Mutations in a minibinder directed at TsaE

A loop tyrosine stands out in the binding site on TsaE, a tRNA threonylcarbamoyladenosine biosynthesis protein from Hyphomonadaceae. The site also takes in neighbouring strands and a helical patch rich in acidic residues. All structures and changes in binding described here come from computation, and none has been measured.

Target sequence: MISEPLTDLSTTRLFAQRLARLVQPGDFIALRGGLGAGKTTFARFLISALMGEETVVPSPTYTIVQTYNAGDLEIFHFDLYRIETPDELEELGWDDTYNGLSLVEWPQHADDRLPRNRLDIEFSTSTESRTATLVGHGEYWQSRINEL

Starting binder: RRRLRKRLAYLLRIASPDFNARAFDAIMDEIDPEMDEAEMRRFASRVSVELALLLEAAGGDLDLSQEERSEMLSRIFRRVRSQ

Co-folded model of the target and the binder:
Amino acid sequence: MISEPLTDLSTTRLFAQRLARLVQPGDFIALRGGLGAGKTTFARFLISALMGEETVVPSPTYTIVQTYNAGDLEIFHFDLYRIETPDELEELGWDDTYNGLSLVEWPQHADDRLPRNRLDIEFSTSTESRTATLVGHGEYWQSRINEL
Amino acid sequence: RRRLRKRLAYLLRIASPDFNARAFDAIMDEIDPEMDEAEMRRFASRVSVELALLLEAAGGDLDLSQEERSEMLSRIFRRVRSQ
């Protein structure tokens, strides 16, 4: 478990840039936290770091999934807030994520479909301090989280 | 290839609940042979972003007739292909 202070947008952007340098195909990142906690902002910064700063990264609130291609790396940005059953994930290309980078907001709506090897990032909603708490799941991430 | 087409069809159903599957299949049958897998992936990605922009601006409800939704999708496809 590692805690990152996210005191402002600049700090959040730098954190996203650090993570962008380390991600690899197959990485799955679950973004936890309440409405307005910074999940989408972080995801935008991470996608922009991988794609280029001019890339348009709209919210996936209504589309549920949006994809990007950074060279050979396919990036999936999911917002699962509006899905009603985990079975919908099959139609959204959930099975295709094993070869790409997945950024998943509201991951609890995936129920038991989250991969065992993943990184969980929990965003604080505290008004006095904002933090990101990182939890590695599975041996791959538990060893890798120390490189962040 | 088939999975990318299914993903795109699902996204289009989000924007158009009365989505015309036959019209979509006809369009995809014309352009699918012209694209390799990487091109198809880029096409699907760009369409997803365009739909997200439209839905975000509309607050999630496009409030369009079936004809207007069909015209909207045609415009998106045309714009994405010109890029």
């Amino acid at each position: 478990m590692i805690s990152e202070p996210l005191t402002d947008l600049s700090t959040t952007r730098l954190f996203a840039q650090r993570l962008a340098r380390l991600v690899q195909p197959g990485d799955f990142i679950a973004l936890r936290g309440g409405l307005g906690a910074g999940k989408t902002t972080f995801a935008r910064f991470l996608i922009s770091a991988l794609m280029g700063e001019e890339t348009v990264v709209p919210s996936p609130t209504y589309t549920i999934v949006q994809t990007y291609n950074a060279g050979d790396l396919e990036i999936f940005h999911f917002d699962l807030y509006r899905i009603e059953t985990p079975d919908e994930l099959e139609e959204l290309g959930w099975d295709d994520t094993y070869n790409g980078l997945s950024l998943v907001e509201w991951p609890q709506h995936a129920d038991d479909r989250l991969p065992r090897n993943r990184l969980d990032i929990e965003f604080s909603t505290s008004t006095e301090s904002r933090t990101a708490t990182l939890v590695g799941h599975g041996e791959y991430w538990q060893s890798r989280i120390n490189e962040l | 290839r088939r999975r990318l087409r299914k993903r795109l069809a699902y996204l289009l159903r989000i924007a158009s609940p009365d989505f015309n599957a036959r019209a979509f299949d006809a369009i995809m049958d014309e352009i699918d042979p012209e694209m390799d897998e990487a091109e198809m992936r880029r096409f699907a990605s760009r369409v997803s972003v365009e739909l997200a922009l439209l839905l975000e601006a509309a607050g999630g409800d496009l409030d369009l007739s079936q004809e207007e939704r069909s015209e909207m999708l045609s415009r998106i496809f045309r714009r994405v292909r010109s890029q």

The 83-residue binder uses helix 1 to meet target T63, I64 and the acidic patch of E74, E91 and D96. Helix 3 runs along target Q66 to N69 and reaches P58 and the tyrosine, Y62. Each mutant is compared with the parent sequence, meaning the best design up to that point.

Mutant 1. Scoring E56Q/G59Q suggests poorer binding. Binder position 56, in helix 3, only grazes target P58, S59 and Y62 as either residue, and loop position 59 keeps its backbone hydrogen bond to Y62. Farther away, binder R7 loses its salt bridge to target D96 and its packing on L92, which may account for the decline.

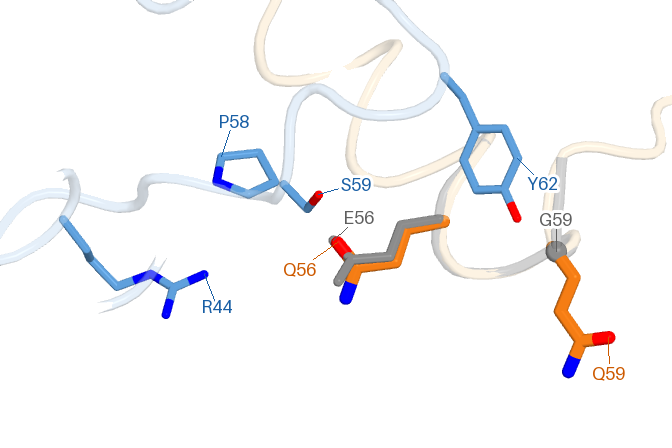
E56Q/G59Q near target R44, P58, S59 and Y62, with old side chains gray, new ones orange and target residues blue. Throughout, dashed lines are the polar contacts of just the one model drawn; only those that persist from model to model count as bonds in the text.

Mutant 2. Y10R/A52V is predicted to weaken binding greatly. In the parent, binder Y10 in helix 1 rests on target E91 and L92, and A52 in helix 3 on P58 and Q66. The mutant yields no reliable complex, so losing the aromatic ring cannot be separated from crowding by the branched valine.

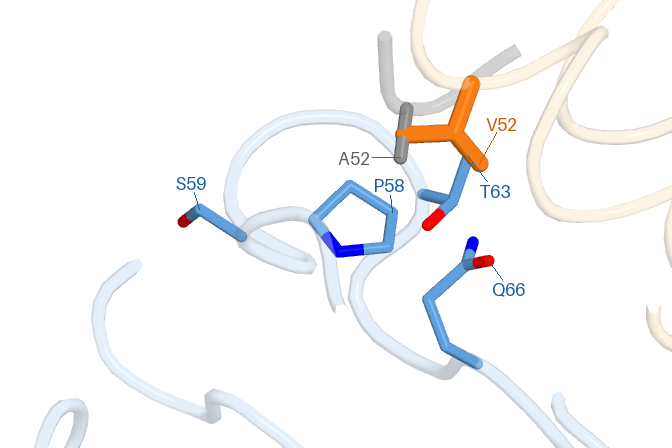
A52V with target P58, S59, T63 and Q66.

Mutant 3. With G59Y in place, the binder falls far behind the parent sequence in predicted binding. Binder G59 hydrogen-bonds to target Y62 through its backbone, whereas the mutant cannot be placed with confidence. The loop may need glycine's flexibility or lack room for a ring.

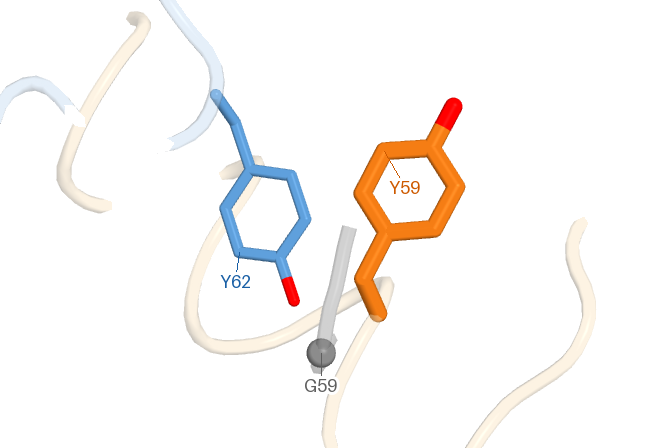
G59Y beside target Y62.

Mutant 4. Scoring S48N suggests better binding. Binder S48, in helix 3, packs against target Q66 and hydrogen-bonds to the T67 backbone. Asparagine retains both contacts and adds hydrogen bonds to the V65 backbone and to Q66. Its amide can both donate and accept, which probably suits the edge of this strand. Nearby, binder V49 shifts from target Y68 to V56, and A52 leaves Q66. S48N is carried forward.

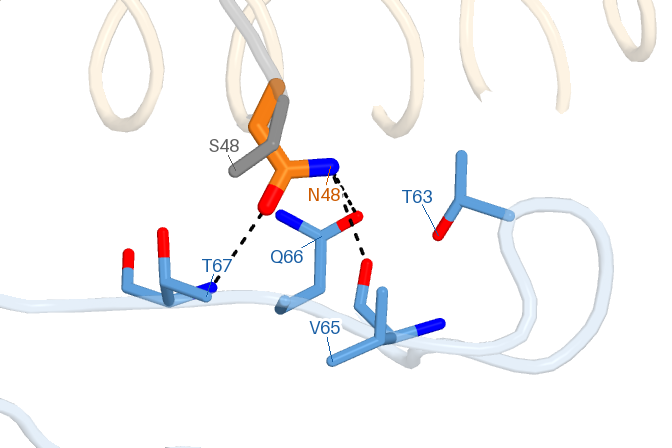
S48N with target T63, V65, Q66 and T67.

Mutant 5. R7N sharply weakens predicted binding. From helix 1, binder R7 forms salt bridges with target E74 and D96 while lying against F76, L92 and G93. The short, neutral asparagine only brushes V65, E91 and L92. Binder R3 switches from D96 to E74, and I14 loses target I64. The acidic patch appears to need both the reach and the charge of arginine.

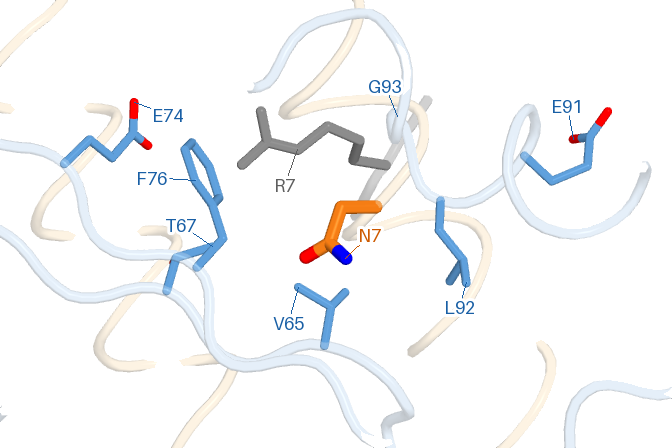
R7N with target V65, T67, E74, F76, E91, L92 and G93.

Mutant 6. With K6R/L11Q in helix 1, the binder is expected to underperform the parent sequence by a wide margin. Binder position 6 scarcely reaches target E91 either way. Position 11 trades leucine's packing on target T63 for hydrogen bonds to the T63 and V65 backbone, and binder L51 gains contact with T63. However, binder R7 loses both salt bridges and its contact with G93, a cost the new bonds apparently cannot offset.

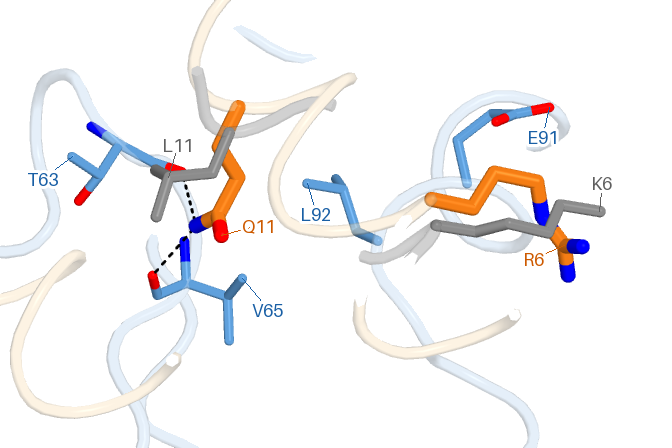
K6R/L11Q with target T63, V65, E91 and L92.

Mutant 7. Scoring V49Q suggests poorer binding. Binder V49, in helix 3, sits against the nonpolar target residues V56 and P58. Glutamine keeps P58 but exchanges V56 for Y68, and neighbouring binder N48 loses a hydrogen bond to Q66. A compact hydrophobic side chain seems the better fit.

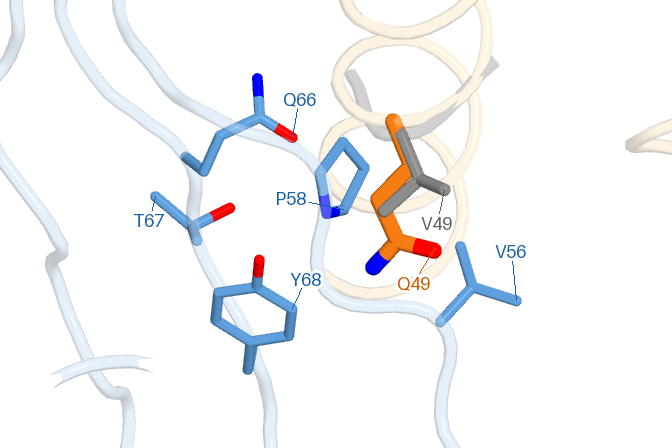
V49Q with target V56, P58, Q66, T67 and Y68.

Mutant 8. R41K/E56G, both in helix 3, is predicted to weaken binding substantially. Lysine preserves the salt bridge from binder position 41 to target E74 but gives up packing on N69. Glycine removes the hydrogen bond that binder E56 makes to the target S59 backbone in this parent, and may also loosen the helix. Binder R7 and N48 lose contact as well, while R13 gains a salt bridge to target E91. Neither mutation is tested alone.

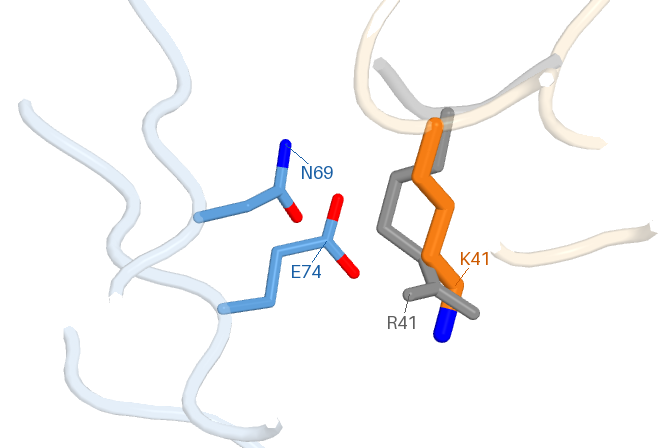
R41K with target N69 and E74.

Mutant 9. With V49E/E56K in place, the binder ranks far below the parent sequence in modelled binding. The mutations put a charge where binder V49 meets target V56 and P58, and reverse the charge of the side chain that bonds to the S59 backbone. Either could be disruptive, but no dependable binding mode emerges to distinguish them.

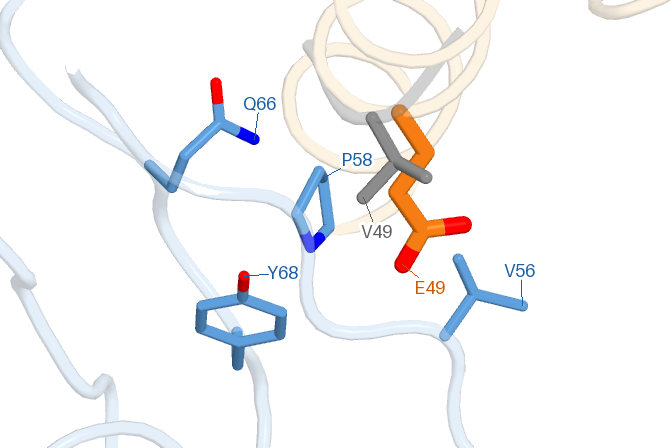
V49E laid onto the parent's pose, with target V56, P58, Q66 and Y68.

Mutant 10. Scoring R3I/R42M suggests poorer binding. At binder position 3 in helix 1, a salt bridge to target D96 becomes simple packing. Position 42 in helix 3 remains marginal to target N69. Binder R7 also loses L92 and G93, and I14 loses I64, consistent with a looser hold by helix 1.

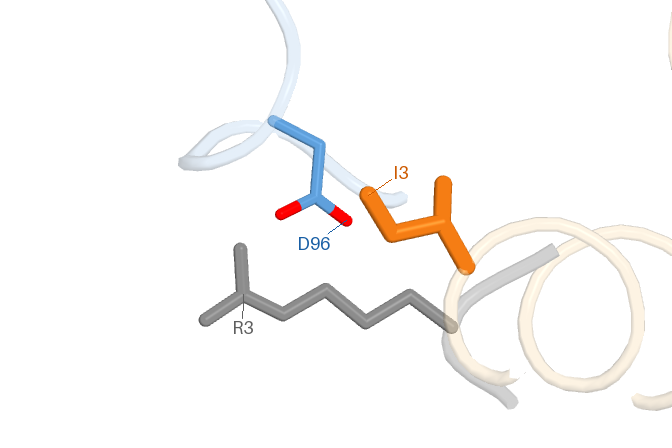
R3I beside target D96.

Mutant 11. N48Y/A52L greatly weakens computed binding. Two larger side chains in helix 3 replace binder N48, which bonds along target V65 to T67, and A52, which lies against P58. No credible complex results, plausibly because the helix can no longer approach the strand closely.

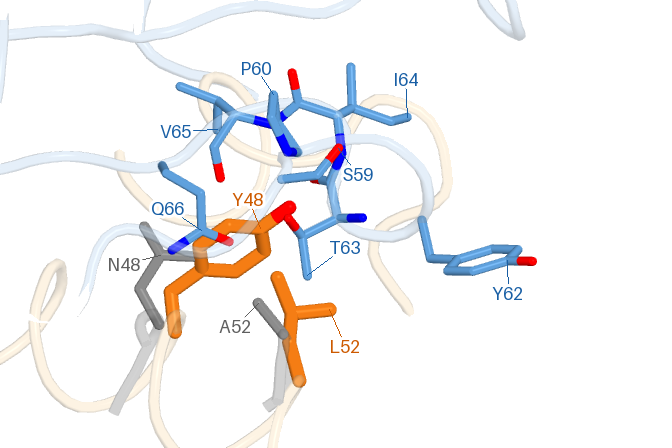
N48Y/A52L laid onto the parent's pose, with target S59, P60, Y62, T63, I64, V65 and Q66.

Mutant 12. With R7V/Y10H in place, the binder is predicted to trail the parent sequence badly. Valine at binder position 7 forfeits both salt bridges and hardly reaches target L92. Histidine at position 10 keeps L92, drops E91 and hydrogen-bonds to the T63 backbone. Binder R3 again moves from D96 to E74, now also contacting F76 and T97. The resemblance to R7N points to the missing arginine, although Y10H may contribute.

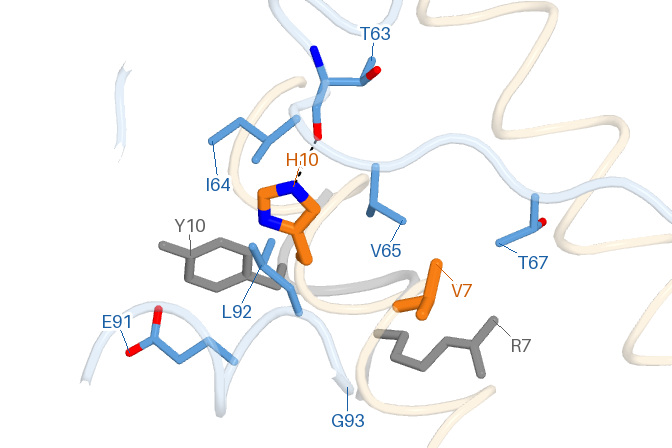
R7V/Y10H with target T63, I64, V65, T67, E91, L92 and G93.

Mutant 13. Scoring E56Y suggests much poorer binding. Binder E56 loses its hydrogen bond to the target S59 backbone, and the new ring only skims Y62. Binder R13 gains a salt bridge to target E91 without rescuing the mutant. Glutamate seems better suited to this loop, though the contacts hardly explain so large a drop.

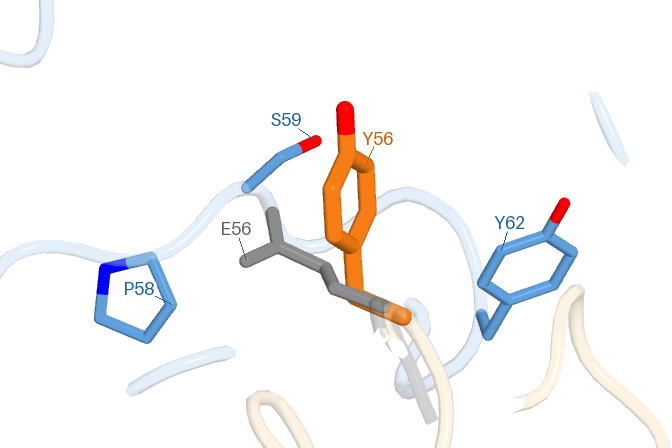
E56Y with target P58, S59 and Y62.

Mutant 14. N48H is predicted to weaken binding severely. Histidine at binder position 48 still packs on target Q66 but makes none of asparagine's hydrogen bonds to V65, Q66 and T67. The bridge from binder R13 to target E91 reappears and again fails to compensate. Polarity alone seems insufficient here without the size and geometry to match the strand.

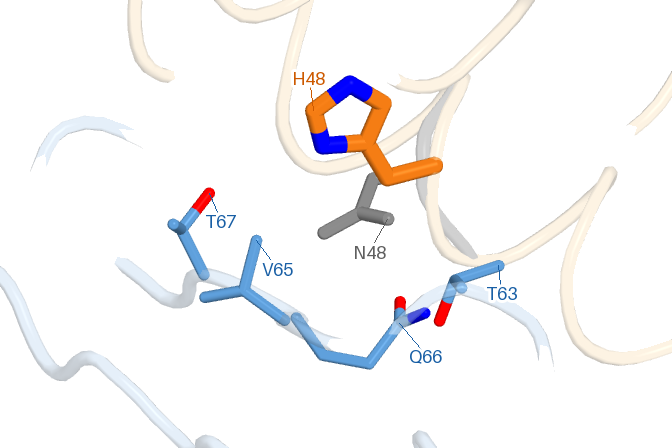
N48H with target T63, V65, Q66 and T67.

Mutant 15. With R1M/A26R in place, the binder outperforms the parent sequence in predicted binding. Neither position 1, at the binder's N terminus, nor position 26, in helix 2, makes steady contact with the target before or after mutation. The contacts therefore do not explain the gain. Both mutations are carried forward.

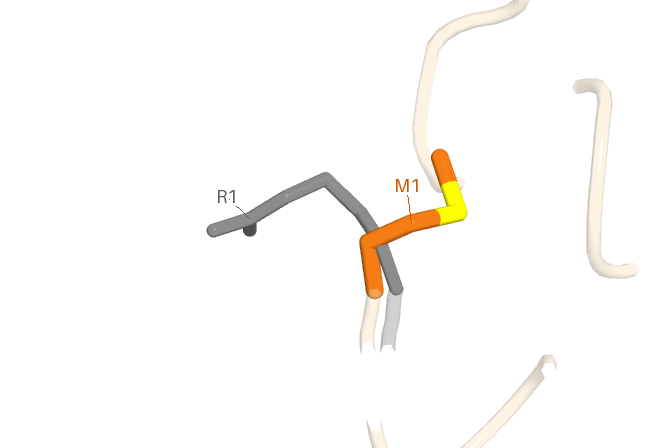
R1M, with no target residue close enough to be drawn.

Mutant 16. Scoring L51F/A52F suggests far poorer binding. In helix 3 of the parent, binder L51 lies at the fringe of target T63 and A52 packs against P58. With two rings installed, the binder has no reliable placement. Crowding at position 52 would fit all three substitutions tried there, but each comes with a second mutation.

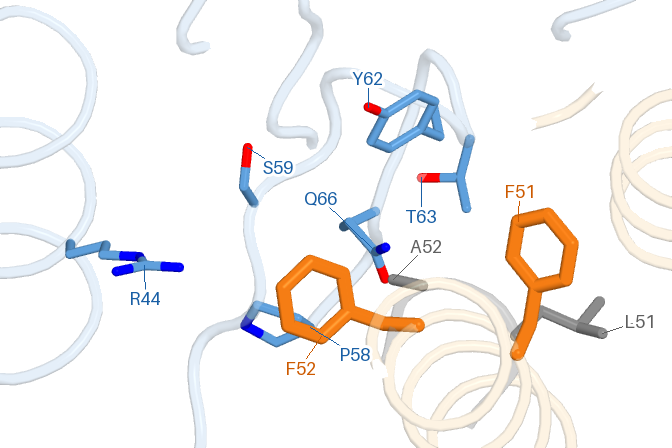
L51F/A52F with target R44, P58, S59, Y62, T63 and Q66.

The best design overall is mutant 15, which carries R1M/A26R/S48N. Its predicted binding is far better than that of the starting binder, and its interface is modelled with confidence.

Final binder: MRRLRKRLAYLLRIASPDFNARAFDRIMDEIDPEMDEAEMRRFASRVNVELALLLEAAGGDLDLSQEERSEMLSRIFRRVRSQ

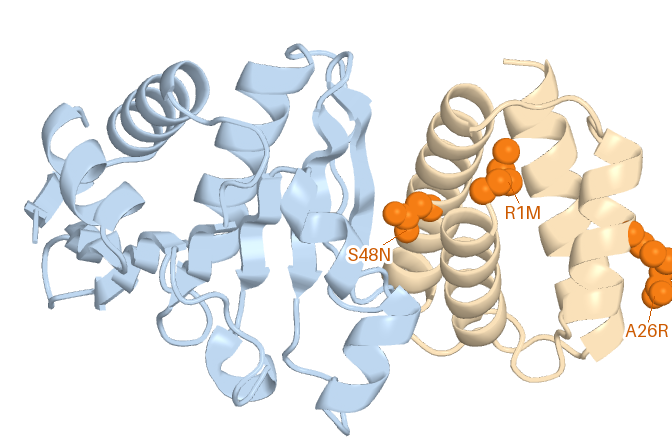
The final complex, with the target pale blue, the binder pale orange and side chains that differ from the start as orange spheres.

The predictions favor long, positively charged side chains against the target's acidic patch. Binder R7 is best supported, bridging E74 and D96, while R3 pairs with D96 and R13 with E91. Along the target strand from V65 to T67, they favor asparagine at binder position 48, with S45 adding a backbone contact to T67 and R41 resting on N69 and E74.

Around these polar contacts, the favored design keeps binder Y10 on target E91 and L92, L11 and I14 on the T63 and I64 loop, and compact, nonpolar V49 and A52 on P58. It retains glutamate at position 56 and glycine at 59, whose backbone bonds to target Y62. The predictions argue against short, neutral residues at binder position 7, polar ones at 49, rings at 48, 56 or 59 and, less certainly, added bulk at 52. New hydrogen bonds or salt bridges elsewhere are not expected to make up for disturbing R7 or N48.